The surface this binder covers is a stretch of strands and connecting loops, with part of a neighbouring helix at its edge, on the pyrroloquinoline quinone biosynthesis peptide chaperone PqqD from Acidobacteriota. The binder is a 79-residue helical miniprotein. All structures and binding effects here are computed, not measured.

Target sequence: MPAPLDESRPRLATGCRWGGTEENRMVLYPEGAIKLHGTGREVLERCDGQRTFGELIAELQKEFGTTDPEKIRGDISGFLEQLQRRRIVDY

Starting binder: SYDLKAIAIKLAKIFLENLKEANKEGGINDEEELREFMEFQLDSFKERILKPLGLSDEEIEEVKKYYFEAVDYLVKNDQ

Predicted starting complex, target first:
């Protein structure tokens, strides 16, 4: 199970790029494109290859104000895992 | 030694398959997004296919011109 480790540094995978307008952001990848908004967009904007997954989680837990920090961590981890399997994110 | 138009047509058909996949993702909904996705796909094809085939810069530019023409034709006639 390839969930991100806290010390990993997620980034857009090689060959992927941000696209779209500020109101209608997407990620372009070799086999397609995905539209991003809400929490998914917030997560991917922080996948800069510089901050760790642990830092990314802490920032988002603080920003969204969390009553269930493990659910938020699980949801973000699952989202990144899905994107990693599609070669959109690397960690 | 390569048939540049035939290559461009094959790439345009691959782009259309990728466009169908993108549309399943809620994907490409207007002309600006379509052009952006087309150009991105072409850049990816250039690095992953055309350069490894050994095409010169001039041959790559010719393939790009045929690619845009082929996509336009196929989109208008396949949709």
């Amino acid at each position: 199970m390839p969930a991100p480790l806290d010390e990993s540094r997620p980034r857009l995978a090689t060959g992927c790029r941000w696209g779209g307008t500020e109101e209608n952001r997407m990620v372009l990848y070799p086999e397609g494109a995905i539209k991003l908004h809400g929490t998914g967009r917030e997560v991917l904007e922080r996948c800069d290859g510089q901050r760790t997954f642990g830092e990314l989680i802490a920032e988002l837990q603080k920003e969204f104000g969390t009553t269930d920090p493990e659910k938020i961590r699980g949801d973000i981890s699952g989202f990144l895992e899905q994107l990693q399997r599609r070669r959109i994110v690397d960690y | 030694s390569y048939d540049l138009k035939a290559i461009a047509i094959k790439l345009a058909k691959i782009f259309l398959e990728n466009l169908k996949e993108a549309n399943k993702e809620g994907g490409i909904n207007d002309e600006e997004e379509l052009r952006e996705f087309m150009e991105f796909q072409l850049d990816s094809f250039k690095e992953r296919i055309l350069k490894p085939l050994g095409l010169s810069d001039e041959e790559i530019e010719e393939v790009k011109k045929y690619y845009f023409e082929a996509v336009d034709y196929l989109v208008k006639n396949d949709q």

Every replacement is in the binder, and each variant is built on and compared with the baseline, the best design so far.

Q: How does a variant with glutamate in place of Asn29 and methionine in place of Leu42 stack up against the baseline?

A: Ahead of it in predicted binding, so both replacements are kept. Loop residue Asn29 only grazes the target's Lys35, whereas glutamate forms a salt bridge with it and a hydrogen bond to the target's Asn24. Position 42 has no lasting contact either way. The new charge pair is the likelier cause, though it is not tested alone.

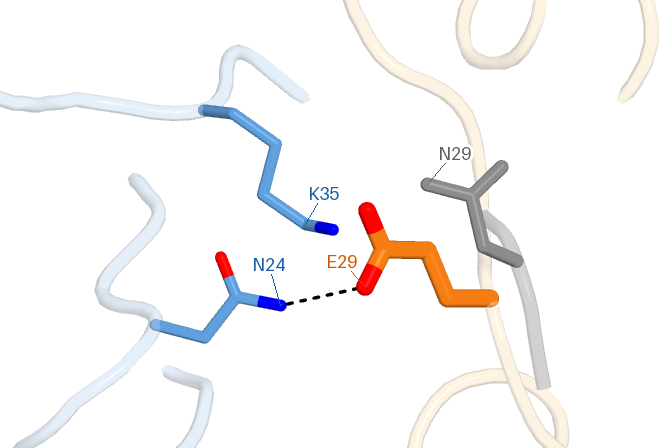
Glutamate in place of Asn29 near target Asn24 and Lys35, with the old side chain gray, the new one orange and target residues blue. Only one of the repeated predictions is pictured each time, with dashes for its possible hydrogen bonds; only those that persist from model to model count as bonds in the text.

Q: Is it harmful or helpful to put isoleucine in place of Glu33, alanine in place of Ser44 and isoleucine in place of Val63?

A: Very harmful, by prediction, leaving no reliable bound structure. Glu33, in the second helix, hydrogen-bonds to the target's Asn24, rests against its Met26 and pairs with its Lys35. Isoleucine can make neither polar link. Ser44 and Val63 contribute little or no contact, so suspicion falls on position 33.

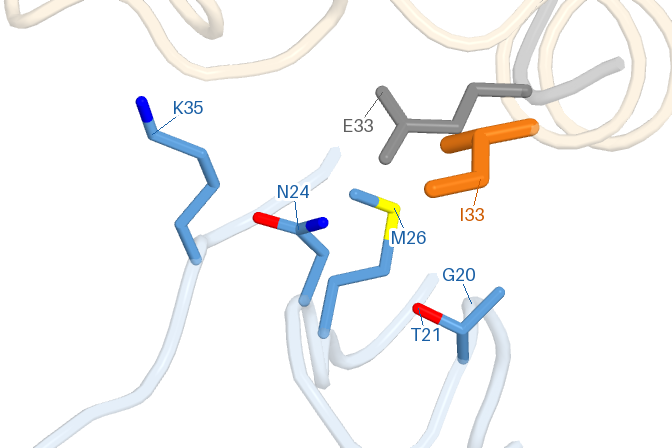
Isoleucine in place of Glu33, with target Asn24, Met26 and Lys35.

Q: What binding outcome is expected from glutamine in place of Glu36 and methionine in place of Gln41?

A: Likely much impaired, with no dependable placement. Glu36 lies against the target's Gly19 and Leu28 and hydrogen-bonds to its Gly20 backbone. Gln41 bonds to the backbone of the target's Tyr29 and Pro30. One replacement removes a charge and the other a polar amide, and either could matter.

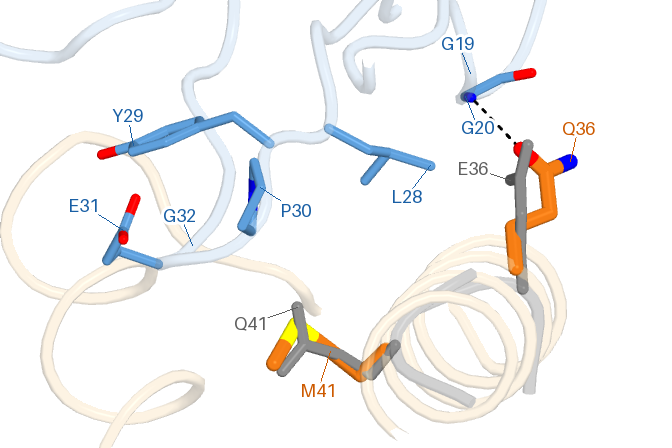
Glutamine in place of Glu36 and methionine in place of Gln41, with target Gly20, Leu28, Tyr29 and Pro30.

Q: Would leucine in place of Phe40 be a gain or a loss for binding?

A: A large predicted loss, and the binding mode becomes uncertain. The second helix lays this ring against the target's Gly15, Arg17, Leu28 and Tyr29. Leucine is also hydrophobic, so the patch seems to need the breadth and flatness of the ring.

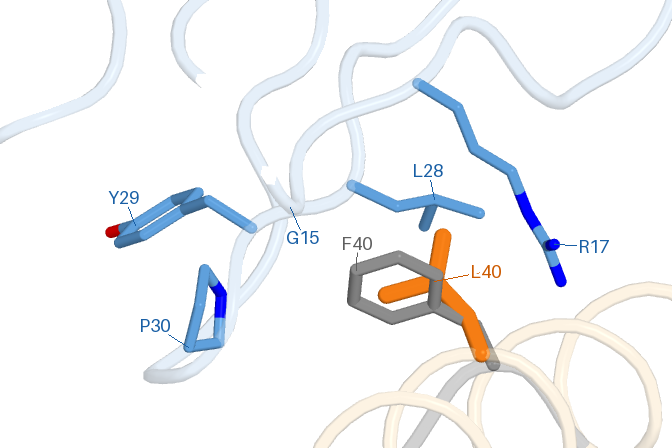
Leucine in place of Phe40, overlaid on the baseline pose, with target Arg17, Leu28 and Tyr29.

Q: What is the verdict on glutamine in place of Glu29, arginine in place of Glu33 and leucine in place of Phe37: help, hindrance or neither?

A: A severe hindrance in the model, which finds no convincing complex. Both glutamates pair with the target's Lys35; now one is neutral and the other positive, inviting repulsion. Phe37 also gives up the ring that covers the target's Gly32 and Ala33. These effects cannot be separated.

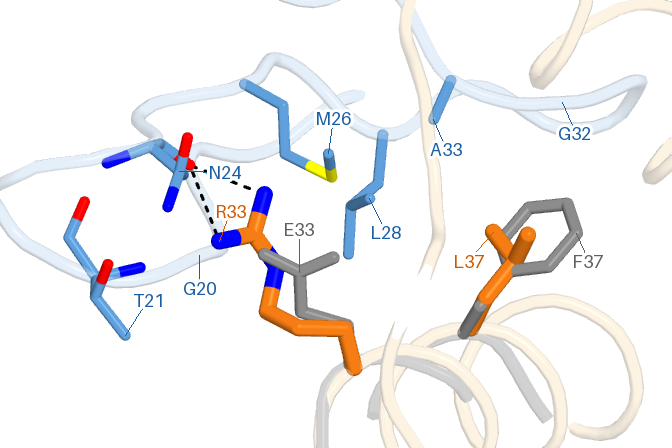
Arginine in place of Glu33 and leucine in place of Phe37, with target Asn24, Met26, Gly32 and Ala33.

Q: How does histidine in place of Glu36 compare with the baseline?

A: Far behind it in predicted binding, without a trustworthy pose. Glutamate reaches past the target's Gly19 and Leu28 to the Gly20 backbone. A stiffer, mostly uncharged ring probably cannot reproduce that fit.

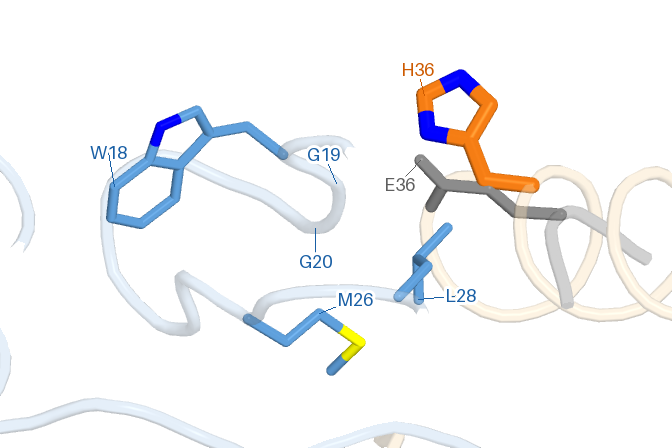
Histidine in place of Glu36, with target Gly19, Gly20 and Leu28.

Q: Is arginine in place of Glu25 harmful or helpful to the complex?

A: Harmful, as modelled. Glu25, in the first helix, forms a salt bridge with the target's Arg86, while arginine sets a positive charge beside it. Repulsion may shift the binder: Asn18, Ala22 and Glu29 each lose a contact, though Phe37 gains one with the target's Leu28.

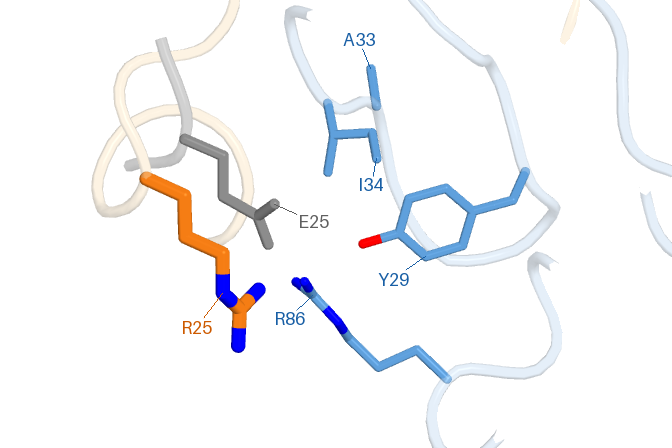
Arginine in place of Glu25, with target Tyr29, Ile34 and Arg86.

Q: What should be expected of aspartate in place of Glu29?

A: Binding likely comparable to the baseline, which keeps glutamate. The shorter acid retains the salt bridge to the target's Lys35 but drops the hydrogen bond to its Asn24. Charge appears to matter more here than reach.

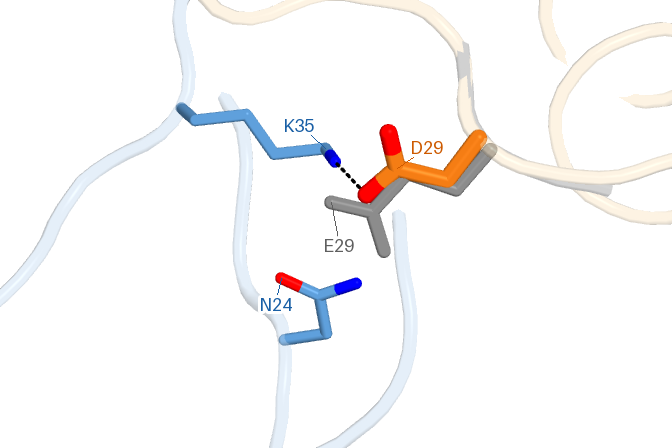
Aspartate in place of Glu29, with target Asn24 and Lys35.

Q: Would asparagine in place of Glu21, aspartate in place of Glu32 and glutamine in place of Glu59 be a gain or a loss?

A: A predicted gain, and all three join the baseline. Glu21, in the first helix, only brushes the target's Glu31, a like charge. Neutral asparagine hydrogen-bonds to that residue's backbone and to the target's Tyr29, against which the binder's Glu25 now settles too. Positions 32 and 59 make no persistent contact, so Asn21 is the plausible but unproven source.

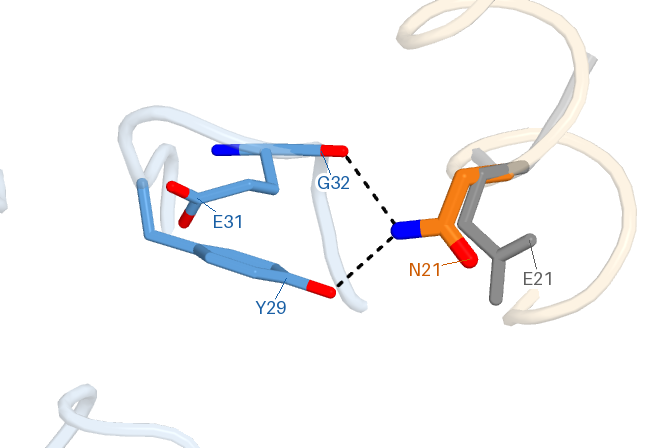
Asparagine in place of Glu21, with target Tyr29, Glu31 and Gly32.

Q: Are proline in place of Glu33 and histidine in place of Phe40 a help, a hindrance or neither?

A: A major hindrance by computation, with no credible docking. Proline removes the acid facing the target's Asn24 and Lys35 and may distort the second helix. Histidine offers a smaller, more polar ring to the target's Leu28 and Tyr29. Either might be enough.

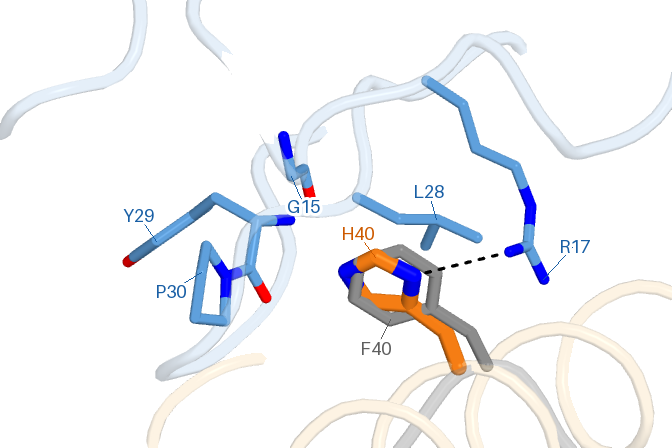
Histidine in place of Phe40, with target Arg17, Leu28 and Tyr29.

Q: How does leucine in place of Phe68 measure up against the baseline?

A: Roughly level in predicted binding, and it is not adopted. Neither side chain at this third-helix position engages the target, which may explain why this ring can be spared.

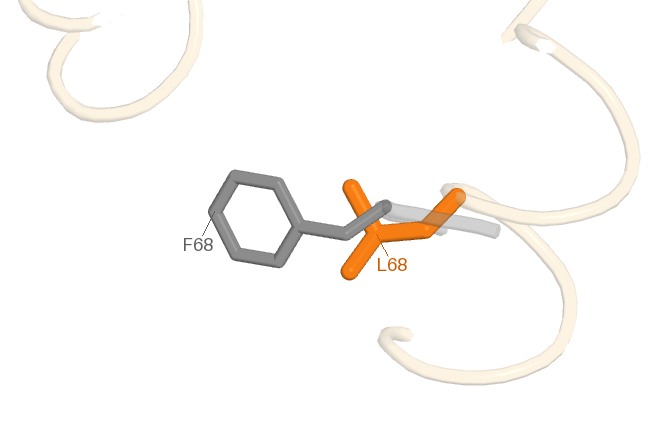
Leucine in place of Phe68, with no target residue near enough to draw.

Q: Do arginine in place of Ala22 and glutamine in place of Glu25 harm or help?

A: They are predicted to do great harm, leaving the pose unresolved. Ala22 sits close against the target's Gly32 and Ala33, where arginine probably lacks room. Glutamine meanwhile removes the charge that pairs with the target's Arg86, so the blame may be shared.

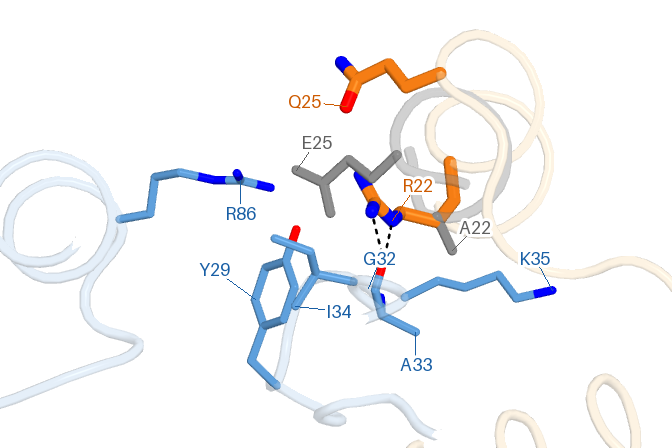
Arginine in place of Ala22 and glutamine in place of Glu25, with target Gly32, Ala33 and Arg86.

Q: What outcome is expected with aspartate in place of Gly27 and isoleucine in place of Arg48?

A: Binding likely much impaired, with no settled arrangement. Loop residue Gly27 hydrogen-bonds through its backbone to the target's Lys35, while Arg48 merely skims the target's Pro30. Adding a side chain may crowd the loop or forbid a turn that glycine allows, although Arg48 could also matter.

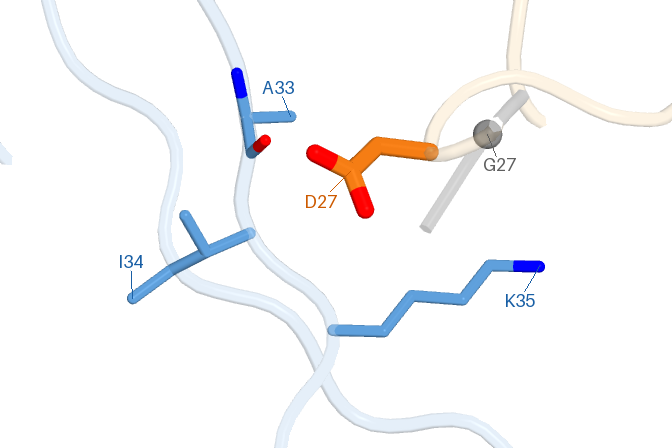
Aspartate in place of Gly27, with target Ala33, Ile34 and Lys35.

Q: Would aspartate in place of Gly27, threonine in place of Glu33 and tyrosine in place of Ser44 bring a gain or a loss?

A: A heavy computed loss, and no well-defined complex. Threonine is short and uncharged, so it cannot replace the salt bridge to the target's Lys35, and the nearby aspartate does not appear to compensate. Tyrosine adds bulk beside the target's Pro30. No single cause is isolated.

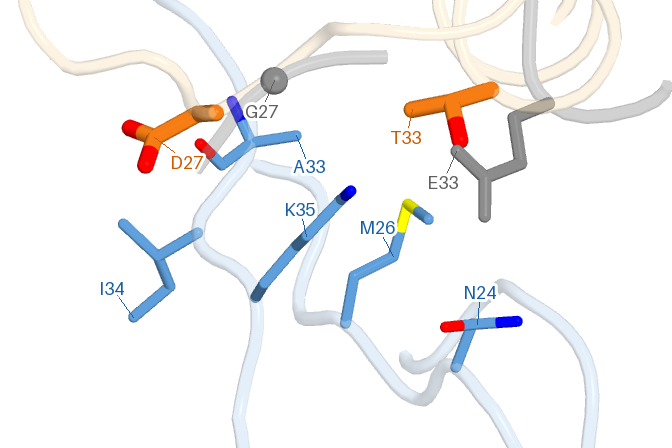
Threonine in place of Glu33 and aspartate in place of Gly27, with target Asn24, Met26 and Lys35.

Q: What is the verdict on glutamate in place of Asn18, leucine in place of Phe37 and methionine in place of Phe40?

A: A serious predicted hindrance, with the binder's position in doubt. Asn18 hydrogen-bonds to the target's Pro30 backbone and touches its Glu31. Glutamate cannot normally donate that bond and brings a like charge. Both interface rings also disappear, so several problems may combine.

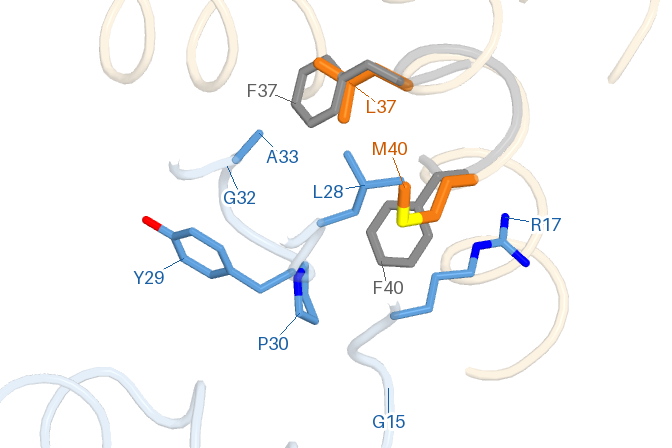
Methionine in place of Phe40 and leucine in place of Phe37, overlaid on the baseline pose, with target Leu28, Tyr29, Gly32 and Ala33.

Q: How does leucine in place of Glu25 stack up?

A: Far behind the baseline, by prediction. Leucine touches the target's Ile34 and Arg86, and Phe37 gains contact with the target's Leu28. But the hydrogen bond to the target's Tyr29 and the salt bridge to Arg86 vanish. Nonpolar contact seems a poor substitute for them.

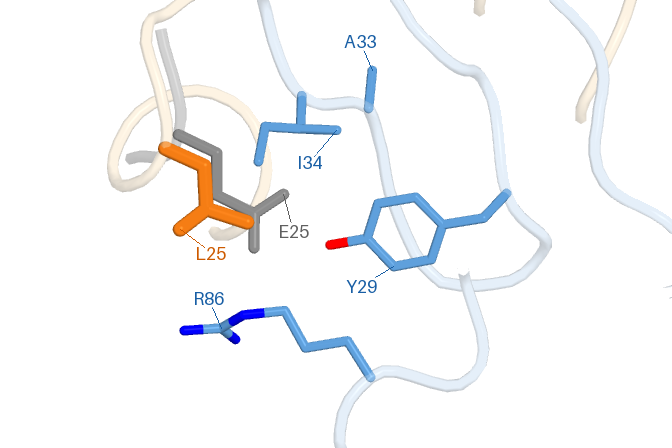
Leucine in place of Glu25, with target Tyr29, Ile34 and Arg86.

Q: Is isoleucine in place of Met38 harmful or helpful?

A: Helpful, as modelled, and it enters the baseline. Neither residue at this second-helix position holds a contact with the target. Glu25 gains a hydrogen bond to the target's Ala33 backbone, while Gly27 and Glu29 lose theirs to the target's Lys35 and Asn24. The contacts do not explain the gain; altered packing within the binder is one possibility.

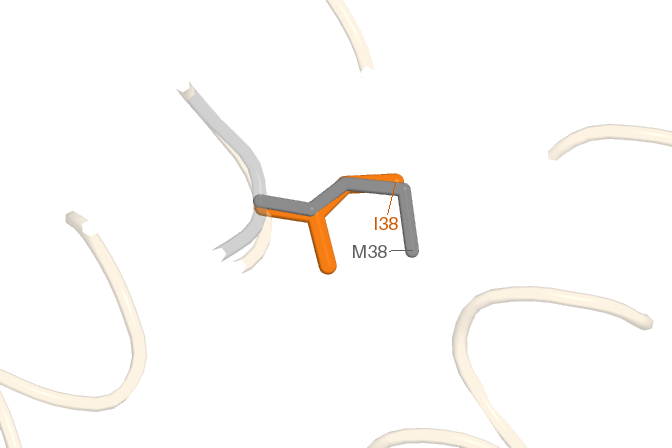
Isoleucine in place of Met38, with no target residue near enough to draw.

Q: What is expected from leucine in place of Glu25, leucine in place of Phe68 and isoleucine in place of Val75?

A: Likely impaired binding. Leu25 touches the target's Ile34 and Arg86 and makes a backbone hydrogen bond with its Lys35, but forfeits glutamate's bonds to the target's Tyr29 and Ala33. Small contact gains by Glu29 and Arg48 do not make up the difference. The other replacements lie off the interface, so position 25 is the probable cause.

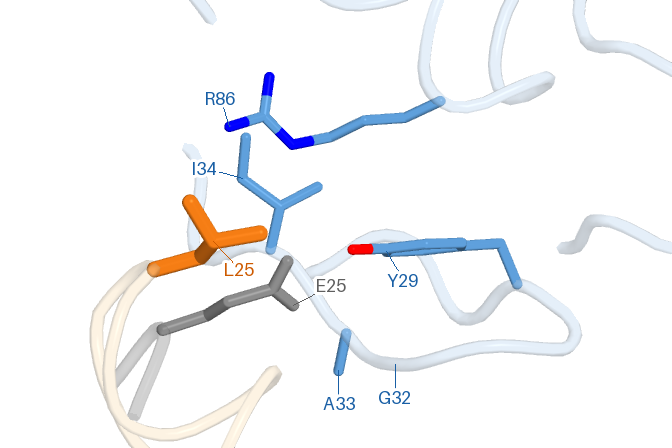
Leucine in place of Glu25, with target Tyr29, Ala33, Ile34 and Arg86.

Q: Would glutamine in place of Glu36 and asparagine in place of Asp43 be a gain or a loss?

A: A predicted loss. Gln36 keeps the hydrogen bond to the target's Gly20 backbone but loses contact with its Gly19, Met26 and Leu28. Asn43 hardly reaches the target's Arg17, with which aspartate forms a salt bridge. Elsewhere, Glu29 regains a hydrogen bond and Glu25 loses one. Either missing acid could account for the decline.

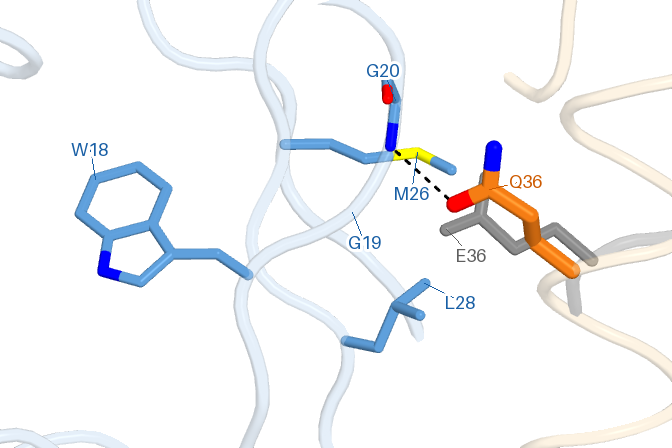
Glutamine in place of Glu36, with target Gly19, Gly20, Met26 and Leu28.

The best design carries Asn21, Glu29, Asp32, Ile38, Met42 and Gln59. It is predicted to bind far better than the start, with a confidently modelled interface.

Final binder: SYDLKAIAIKLAKIFLENLKNANKEGGIEDEDELREFIEFQMDSFKERILKPLGLSDEQIEEVKKYYFEAVDYLVKNDQ

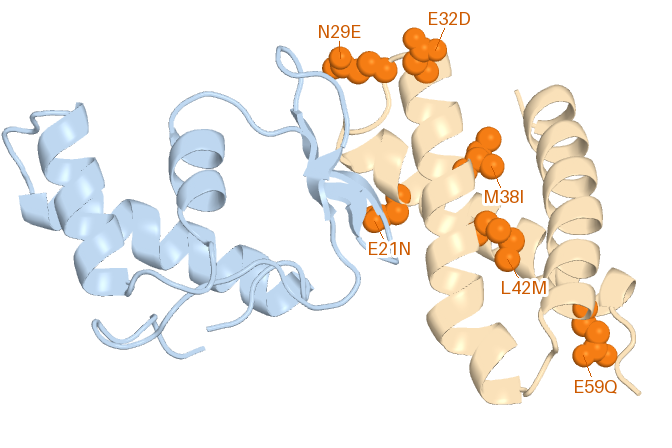
The final complex, with the target pale blue, the binder pale orange and the changed side chains as orange spheres.

For this target, the predictions favor a binder with an aromatic centre ringed by acids and amides. Phe40 covers the target's Arg17, Leu28 and Tyr29, while Phe37 and the small Ala22 cover its Gly32 and Ala33. Glu33 and an acid at position 29 meet the target's Lys35, Asp43 meets its Arg17, Glu36 reaches its Gly20 backbone, and Glu25 bonds to its Tyr29 and Ala33. The amides of Asn18, Asn21 and Gln41 engage the backbone of the target's Pro30 and Glu31.

Single replacements argue most directly against leucine at binder position 40, histidine at 36, and arginine or leucine at 25. Combined replacements suggest, less firmly, keeping Glu33, Phe37 and Asp43 and avoiding added bulk at 22 and 27. Away from the interface, the predictions favor isoleucine at 38 and accept either phenylalanine or leucine at 68.